Biochemist: The target is a tetratricopeptide repeat protein from Pseudomonadota.

Target sequence: MSMIDNFERMLAAGQDSPLLRYSLGLEYGKAGEHARAVEHLRNAVEQDPGYSAAWKQLGGALAETGDAEGAIAAYEKGIEAAENKGDKQAAKEMRVFLKRLQR

Starting binder: AEEDTYRDTTLLLDDIADQLDKATDRATAELLLQILQIMHAEVTDPSQRRWIRSLMRRARRLIRAL

In silico complex, binder last:
């Protein structure tokens, strides 16, 4: 049984959390299922707006679906969340992705 | 890409550790343990696997205490 299958079973059993949604977003993104990744990552950041890793992954997934405006908004939120935690490396990385989209 | 996967896994494990520190109910500790068990079946990096096992032990102890 795959990681996706196991995480989806947890979700279906009512075991919802920002962490589980982020984990599903990562796995769907690795599988190339970017629209499904967006669904879960949006839910993760709705539950926890300070989840900078989830914002970063959401930005990447939105860009893959062709939603550049959504990707920009997600990276901006992720930069804010990363800076609030003092994670300068994550903030720098997201600024690079943000600049690529704004050209 | 391998560096991104390693980093993503490290961040996820760090988040799990933080949630174990704050957990006050058995259901949360059990959810964290289930995620760790699933990760342990798939993660291959030896140091991350050691970290996962340590977190699983912490989760099991917490479940028994709650």
């Amino acid at each position: 049984m795959s990681m996706i299958d196991n995480f989806e079973r947890m979700l279906a059993a009512g075991q919802d959390s920002p962490l589980l949604r982020y984990s599903l977003g990562l796995e769907y993104g690795k599988a190339g299922e970017h629209a499904r990744a967006v669904e879960h990552l949006r839910n993760a950041v709705e539950q926890d707006p300070g989840y900078s890793a989830a914002w970063k992954q959401l930005g990447g997934a939105l860009a893959e679906t062709g939603d550049a405006e959504g990707a920009i908004a997600a990276y901006e939120k992720g930069i804010e969340a990363a800076e609030n935690k003092g994670d300068k490396q994550a903030a720098k990385e997201m600024r690079v992705f943000l600049k690529r989209l704004q050209r | 890409a391998e560096e991104d996967t390693y980093r993503d896994t490290t961040l996820l494990l760090d988040d799990i550790a933080d949630q174990l520190d704050k957990a006050t109910d058995r259901a949360t500790a059990e959810l964290l343990l289930q995620i760790l068990q699933i990760m342990h079946a798939e993660v291959t990096d030896p140091s991350q696997r050691r970290w996962i096992r340590s977190l699983m032990r912490r989760a099991r102890r917490l479940i028994r205490a709650l």

Structural biologist: All the structures and effects on binding here are computed predictions, not measurements.

Biochemist: If a binder with I38M were built, would it beat the starting design?

Structural biologist: Probably not; it is predicted to fall short. I38, on the binder's second helix, rests against the target's M3, N6 and F7. With methionine there is no reliable placement of the binder, so the branched, less flexible isoleucine may fit this patch better.

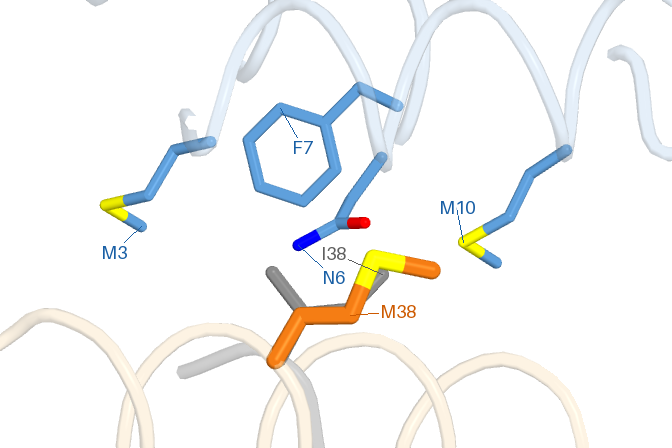
I38M, with the old side chain in gray, the new one in orange, and target residues M3, N6, F7 and M10 in blue. Each close-up shows one of several predicted models, with close polar atoms joined by dashes; some don't hold up in repeat predictions, and the text doesn't count them.

Biochemist: Does L31V favour binding or disfavour it?

Structural biologist: Neither, the prediction suggests. Leucine and valine both lie against the target's loop residue Q15 from the second helix. The shorter side chain seems adequate but gains nothing, so leucine stays.

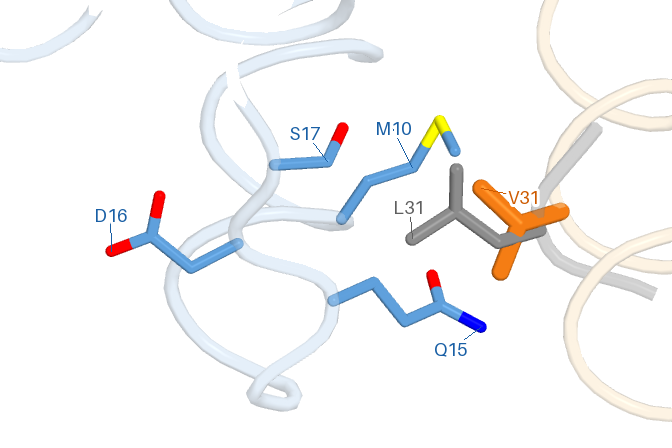
L31V beside target residues M10, Q15, D16 and S17.

Biochemist: How would you characterise the effect of Q19T?

Structural biologist: Very favourable: predicted binding improves greatly, making this the best design so far. On the first helix, glutamine only grazes the target's L19, whereas threonine settles against it. Its compact shape and methyl group plausibly suit leucine better than a long polar side chain does. The binder's L31 also gains contact with target D16.

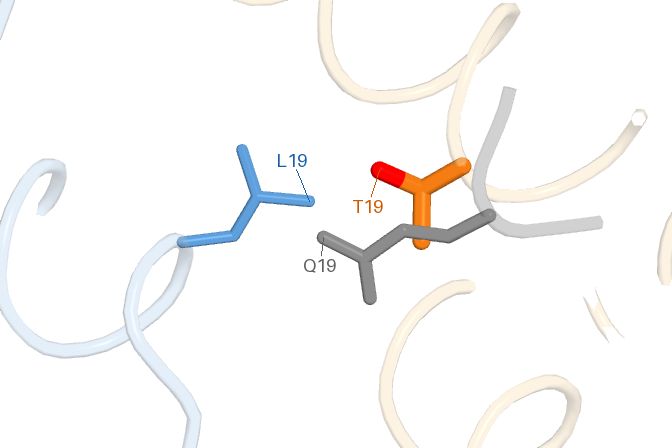
Q19T beside the target's L19.

Biochemist: With I38H, is binding increased, decreased or unchanged?

Structural biologist: Sharply decreased, in the prediction. Isoleucine here touches the target's M3, N6, F7 and M10, and the histidine design cannot be placed with confidence. A polar ring is probably a poor match for that largely nonpolar surface.

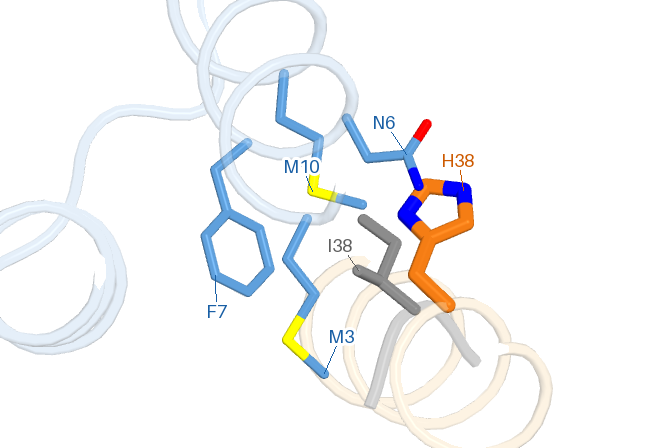
I38H with target residues M3, N6, F7 and M10.

Biochemist: Would an L32Y design outdo the best so far?

Structural biologist: Probably not; it is expected to fall far short. On the second helix, leucine just brushes the target's L19, and tyrosine makes fuller contact. But binder D15 stops packing against target Y51, and binder L31 leaves target D16 and S17 for M10. The bulky ring may disturb how its neighbours sit.

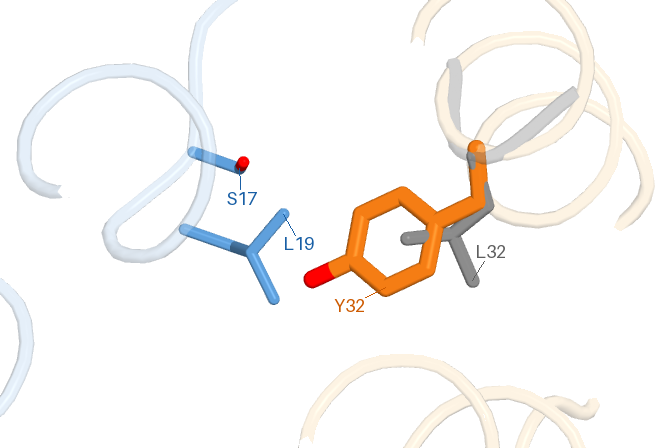
L32Y near the target's S17 and L19.

Biochemist: Do Q34T, M39N and E42L together help binding or hinder it?

Structural biologist: They are predicted to hinder it severely. Beforehand, the binder's Q34 lies against target M10 and hydrogen-bonds to Q15, while target M3 meets binder E42 and, faintly, M39. With these second-helix swaps no dependable arrangement emerges, and I can't single out a culprit.

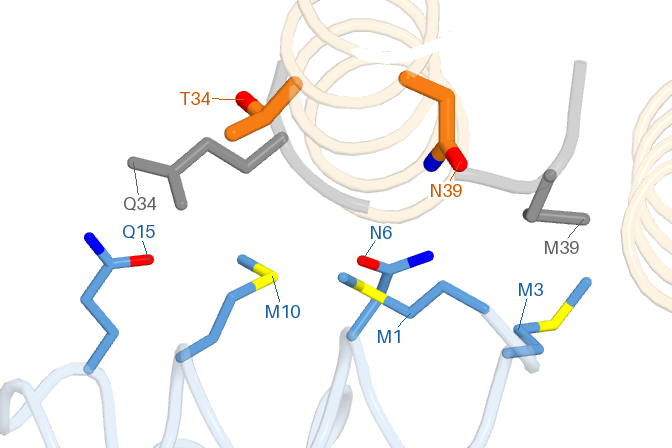
Q34T and M39N with target residues M1, M3, N6, M10 and Q15.

Biochemist: What is the effect of combining D8Y, Q34Y and M39W?

Structural biologist: Unfavourable: modelled binding suffers badly. The original residues meet the target at L26, at M10 and Q15, and marginally at M3, respectively. Three large aromatic groups might crowd the interface, but the new complex is too uncertain to show that.

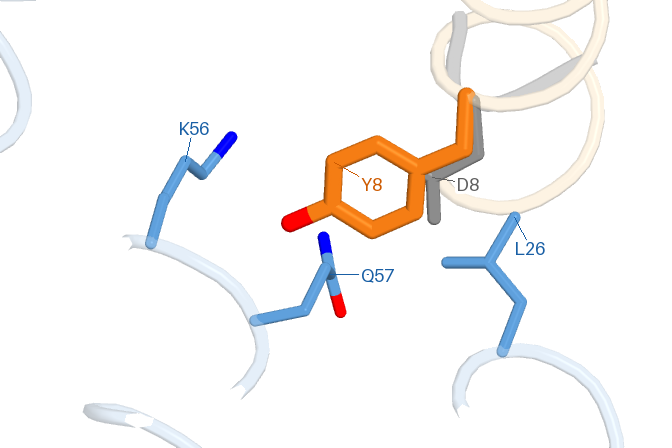
D8Y, laid onto the earlier design's pose, with target residues L26, K56 and Q57.

Biochemist: Does D15A raise binding, lower it or leave it alone?

Structural biologist: It raises predicted binding, and joins Q19T in the best design so far. On the first helix, aspartate's hydrogen bond to target Y51 gives way to alanine's contact with Y22. Binder L11 now reaches target L26, and binder L12 reaches F7 and S23. Meanwhile, binder D8 eases off target L26, and binder R7 loses both a salt bridge to target E93 and a likely repulsion from K56. A small, uncharged residue may let the helix seat better, outweighing the lost polar bonds.

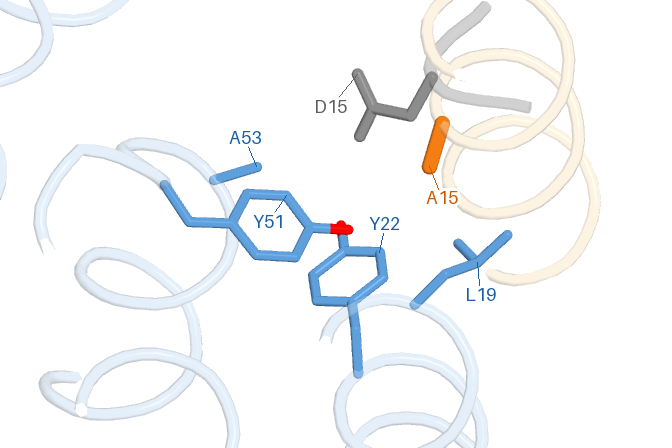
D15A among target residues L19, Y22, Y51 and A53.

Biochemist: Suppose L12K, L32Y and I35G were made together. Would that beat the best design so far?

Structural biologist: Probably not; the prediction is far worse. Binder L12 contacts the target's F7 and S23, L32 its L19, and I35 its F7, M10 and L19. The variant has no trustworthy bound position. Burying a charge, adding bulk and deleting a hydrophobic side chain could each contribute.

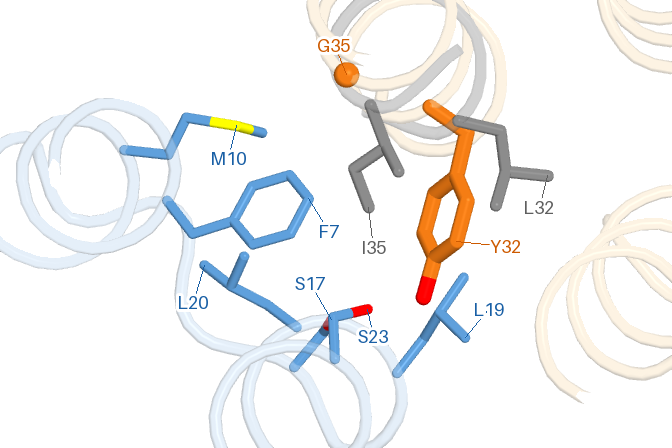
I35G and L32Y, laid onto the earlier design's pose, with target residues including F7, M10, L19 and L20.

Biochemist: Does Y6F work for binding or against it?

Structural biologist: Neither, as modelled. At this first-helix position, neither ring keeps a steady hold on the target, so removing the hydroxyl seems immaterial. Binder I16 gains contact with target L19 without clear benefit, and tyrosine stays.

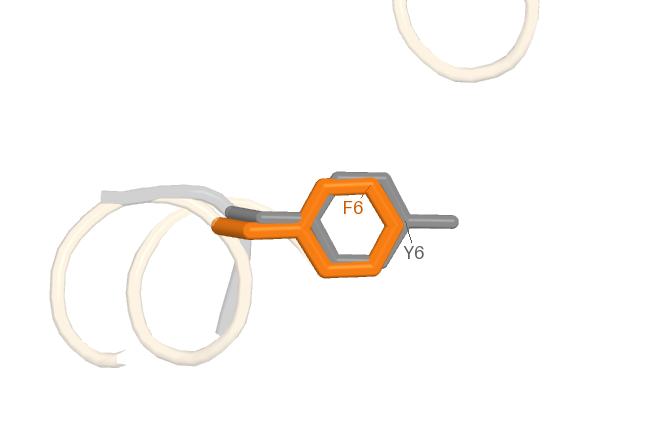
Y6F, with no target residue close enough to be drawn.

Biochemist: How would you describe the effect of L11N?

Structural biologist: Unfavourable: binding is expected to suffer. Leucine on the first helix leans on the target's L26, while asparagine only skims Y22 and Q57. Binder L12 also loses target F7. New contacts elsewhere, including binder T5 with target K30, apparently don't repay the lost hydrophobic packing.

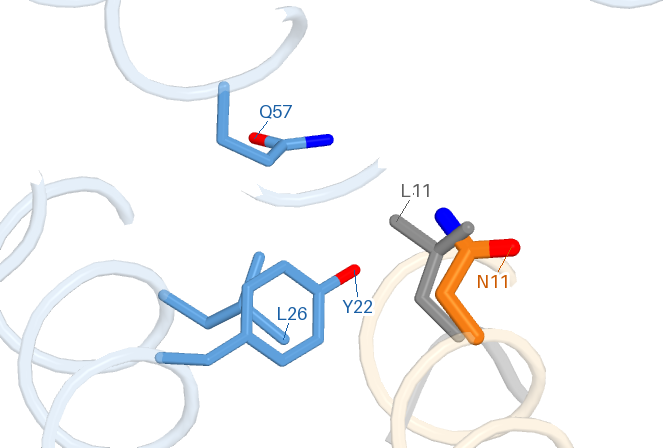
L11N with target residues Y22, L26 and Q57.

Biochemist: Would you class binding with L32F as increased, decreased or unchanged?

Structural biologist: Greatly decreased, by prediction. Both side chains contact the target's L19, and binder I16 gains it too, but binder L12 loses target F7. Since tyrosine also fares badly here, I suspect the ring's bulk matters more than any hydroxyl.

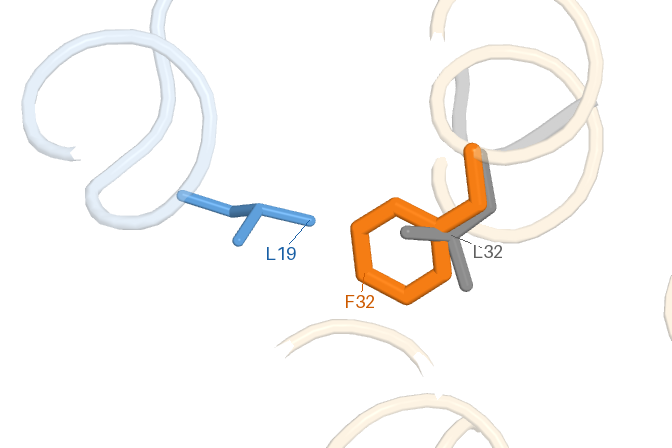
L32F next to the target's L19.

Biochemist: If built, would L12Q bind better than the best design so far?

Structural biologist: Probably not; its computed binding is much poorer. Leucine on the first helix sits against the target's F7 and S23. Glutamine hydrogen-bonds to S23 and touches L26, but gives up F7, and binder L11 loses target L26. The hydrogen bond looks like a poor exchange for those nonpolar contacts.

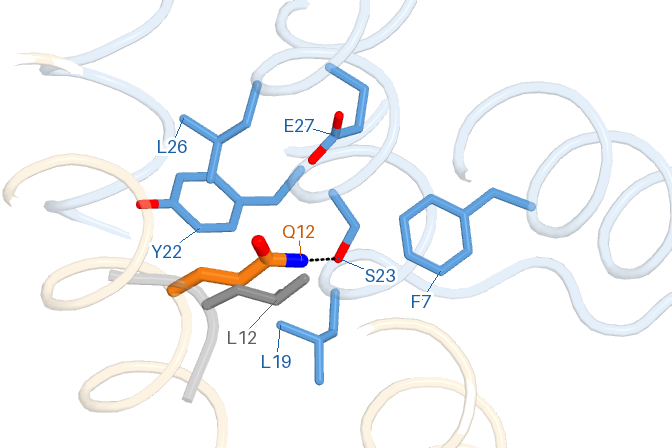
L12Q among target residues including F7, S23 and L26.

Biochemist: Does D8V favour binding or disfavour it?

Structural biologist: It favours it in the prediction, and is carried forward. Aspartate on the first helix hardly reaches the target's L26 and K30, whereas valine nestles against both. Valine plausibly suits the leucine and the hydrocarbon stem of the lysine. Binder M39 also comes to rest on target M3.

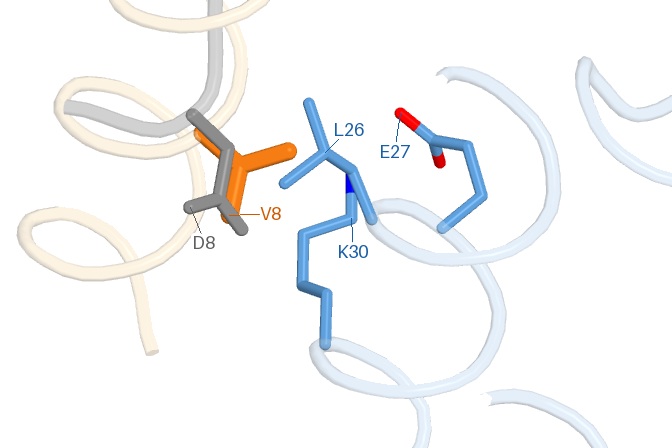
D8V with target residues L26, E27 and K30.

Biochemist: How would you characterise L12R, A15I and Q34L together?

Structural biologist: Strongly unfavourable for predicted binding. Binder L12 meets the target's F7, S23 and L26, A15 its Y22, and Q34 its M10 and Q15. The swaps add charge, enlarge a small residue and remove a hydrogen-bonding group. No convincing complex results, and their effects can't be separated.

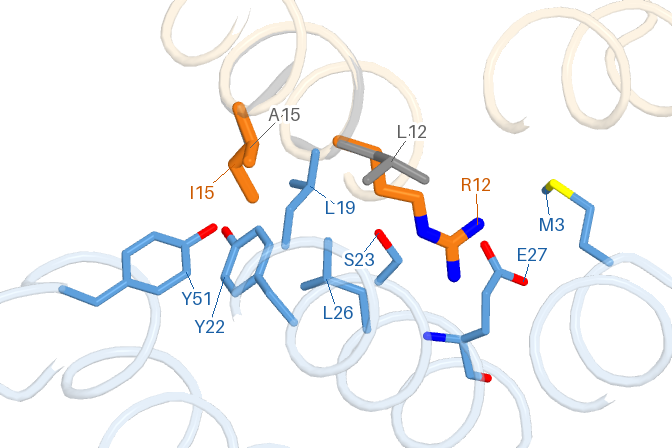
L12R and A15I, laid onto the earlier design's pose, with target residues including Y22, S23, L26 and Y51.

Biochemist: Is binding up, down or unchanged with E42L alone?

Structural biologist: Essentially unchanged, as computed, so glutamate stays. Either residue contacts the target's M3, though with leucine binder I38 loses that contact. The charge seems dispensable, which suggests this swap alone doesn't explain the earlier result with Q34T and M39N.

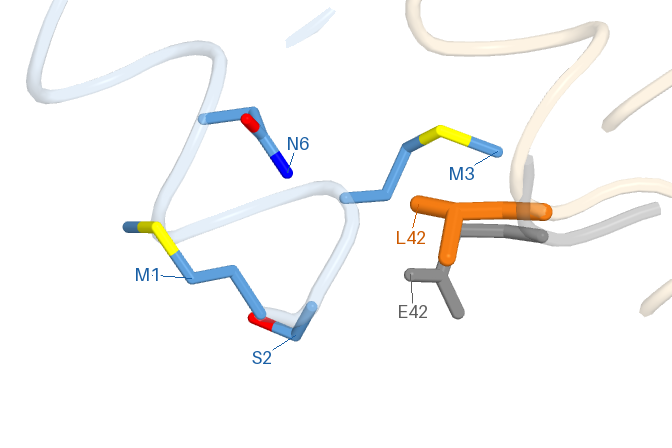
E42L near target residues M1, S2, M3 and N6.

Biochemist: Would an I35M design beat the best so far?

Structural biologist: Probably not; they are predicted to be even, and isoleucine is kept. Both reach the target's F7, M10 and L19 from the second helix. Binder L31 gains target Q15, while binder L32 loses target L19. Unlike position 38, this site appears to accept a flexible hydrophobic substitute.

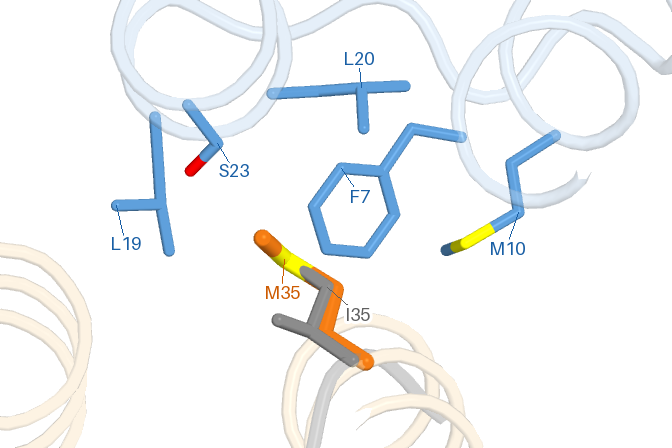
I35M among target residues F7, M10, L19, L20 and S23.

Biochemist: Do A1S, T28E and L32A together help binding or hinder it?

Structural biologist: They help predicted binding, and all three are kept. Binder positions 1, in a loop, and 28, on the second helix, have no lasting target contact before or after. Alanine at 32 only grazes the target's L19, while binder I16 and L31 now pack against it; L31 also trades target M10 for Q15. A smaller residue may make room for them, but no design tests L32A alone.

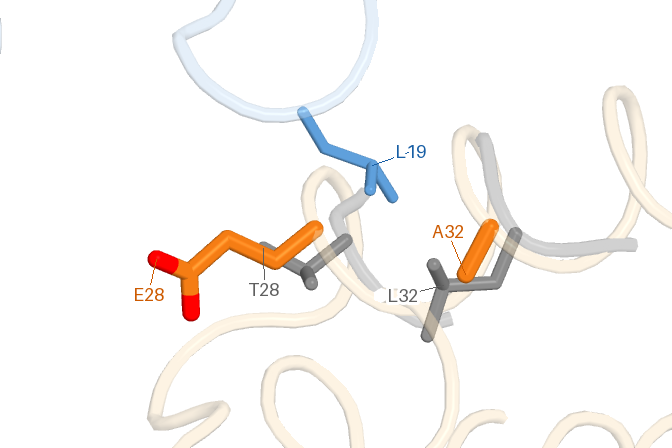
L32A and T28E with the target's L19.

Biochemist: Does Q34N increase binding, decrease it or leave it unchanged?

Structural biologist: Modelled binding is about the same, so glutamine stays. Asparagine preserves both the contact with target M10 and the hydrogen bond to Q15, so the shorter amide seems to do the same job.

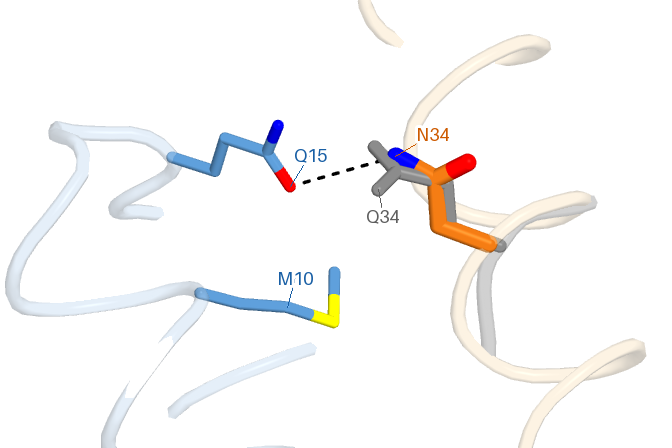
Q34N beside target residues M10 and Q15.

Biochemist: Which design is best overall?

Structural biologist: The one carrying A1S, D8V, D15A, Q19T, T28E and L32A. It is predicted to bind far better than the start, with a confidently modelled interface.

Final sequence: SEEDTYRVTTLLLDAIADTLDKATDRAEAELALQILQIMHAEVTDPSQRRWIRSLMRRARRLIRAL

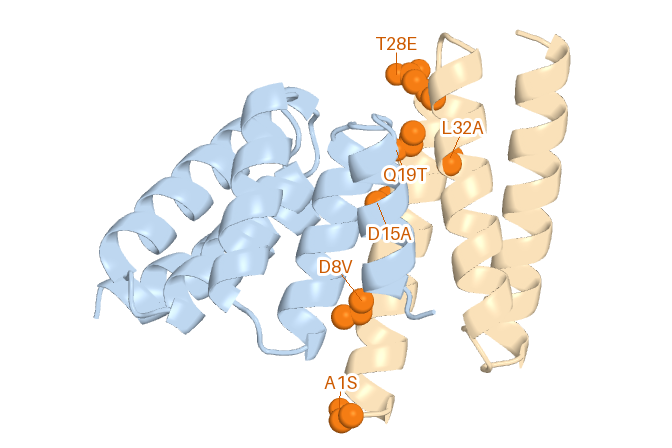
The whole final complex, with the target pale blue, the binder pale orange, and side chains that differ from the start as orange spheres.

Biochemist: What does this target want from a binder?

Structural biologist: The predictions favour a mostly hydrophobic face across two helices. On the binder's first helix, that means valine at 8 against target L26 and K30, leucine at 11 against L26, and leucine at 12 against F7, S23 and L26. Compact residues suit the next stretch: alanine at 15 against target Y22, and threonine at 19, alongside binder I16, against target L19.

On the second helix, they favour isoleucine or methionine at 35 against target F7, M10 and L19, and isoleucine at 38 against M3, N6 and F7. Either amide at 34 supplies the hydrogen bond to target Q15, and positions 31 and 42 allow some latitude. Alanine at 32 looks suitable, though its evidence comes from a combined swap.

They argue against aromatic rings at 32, polar replacements at 11 and 12, and methionine or histidine at 38. On this surface, well-fitted nonpolar packing generally appears to be worth more than an extra hydrogen bond.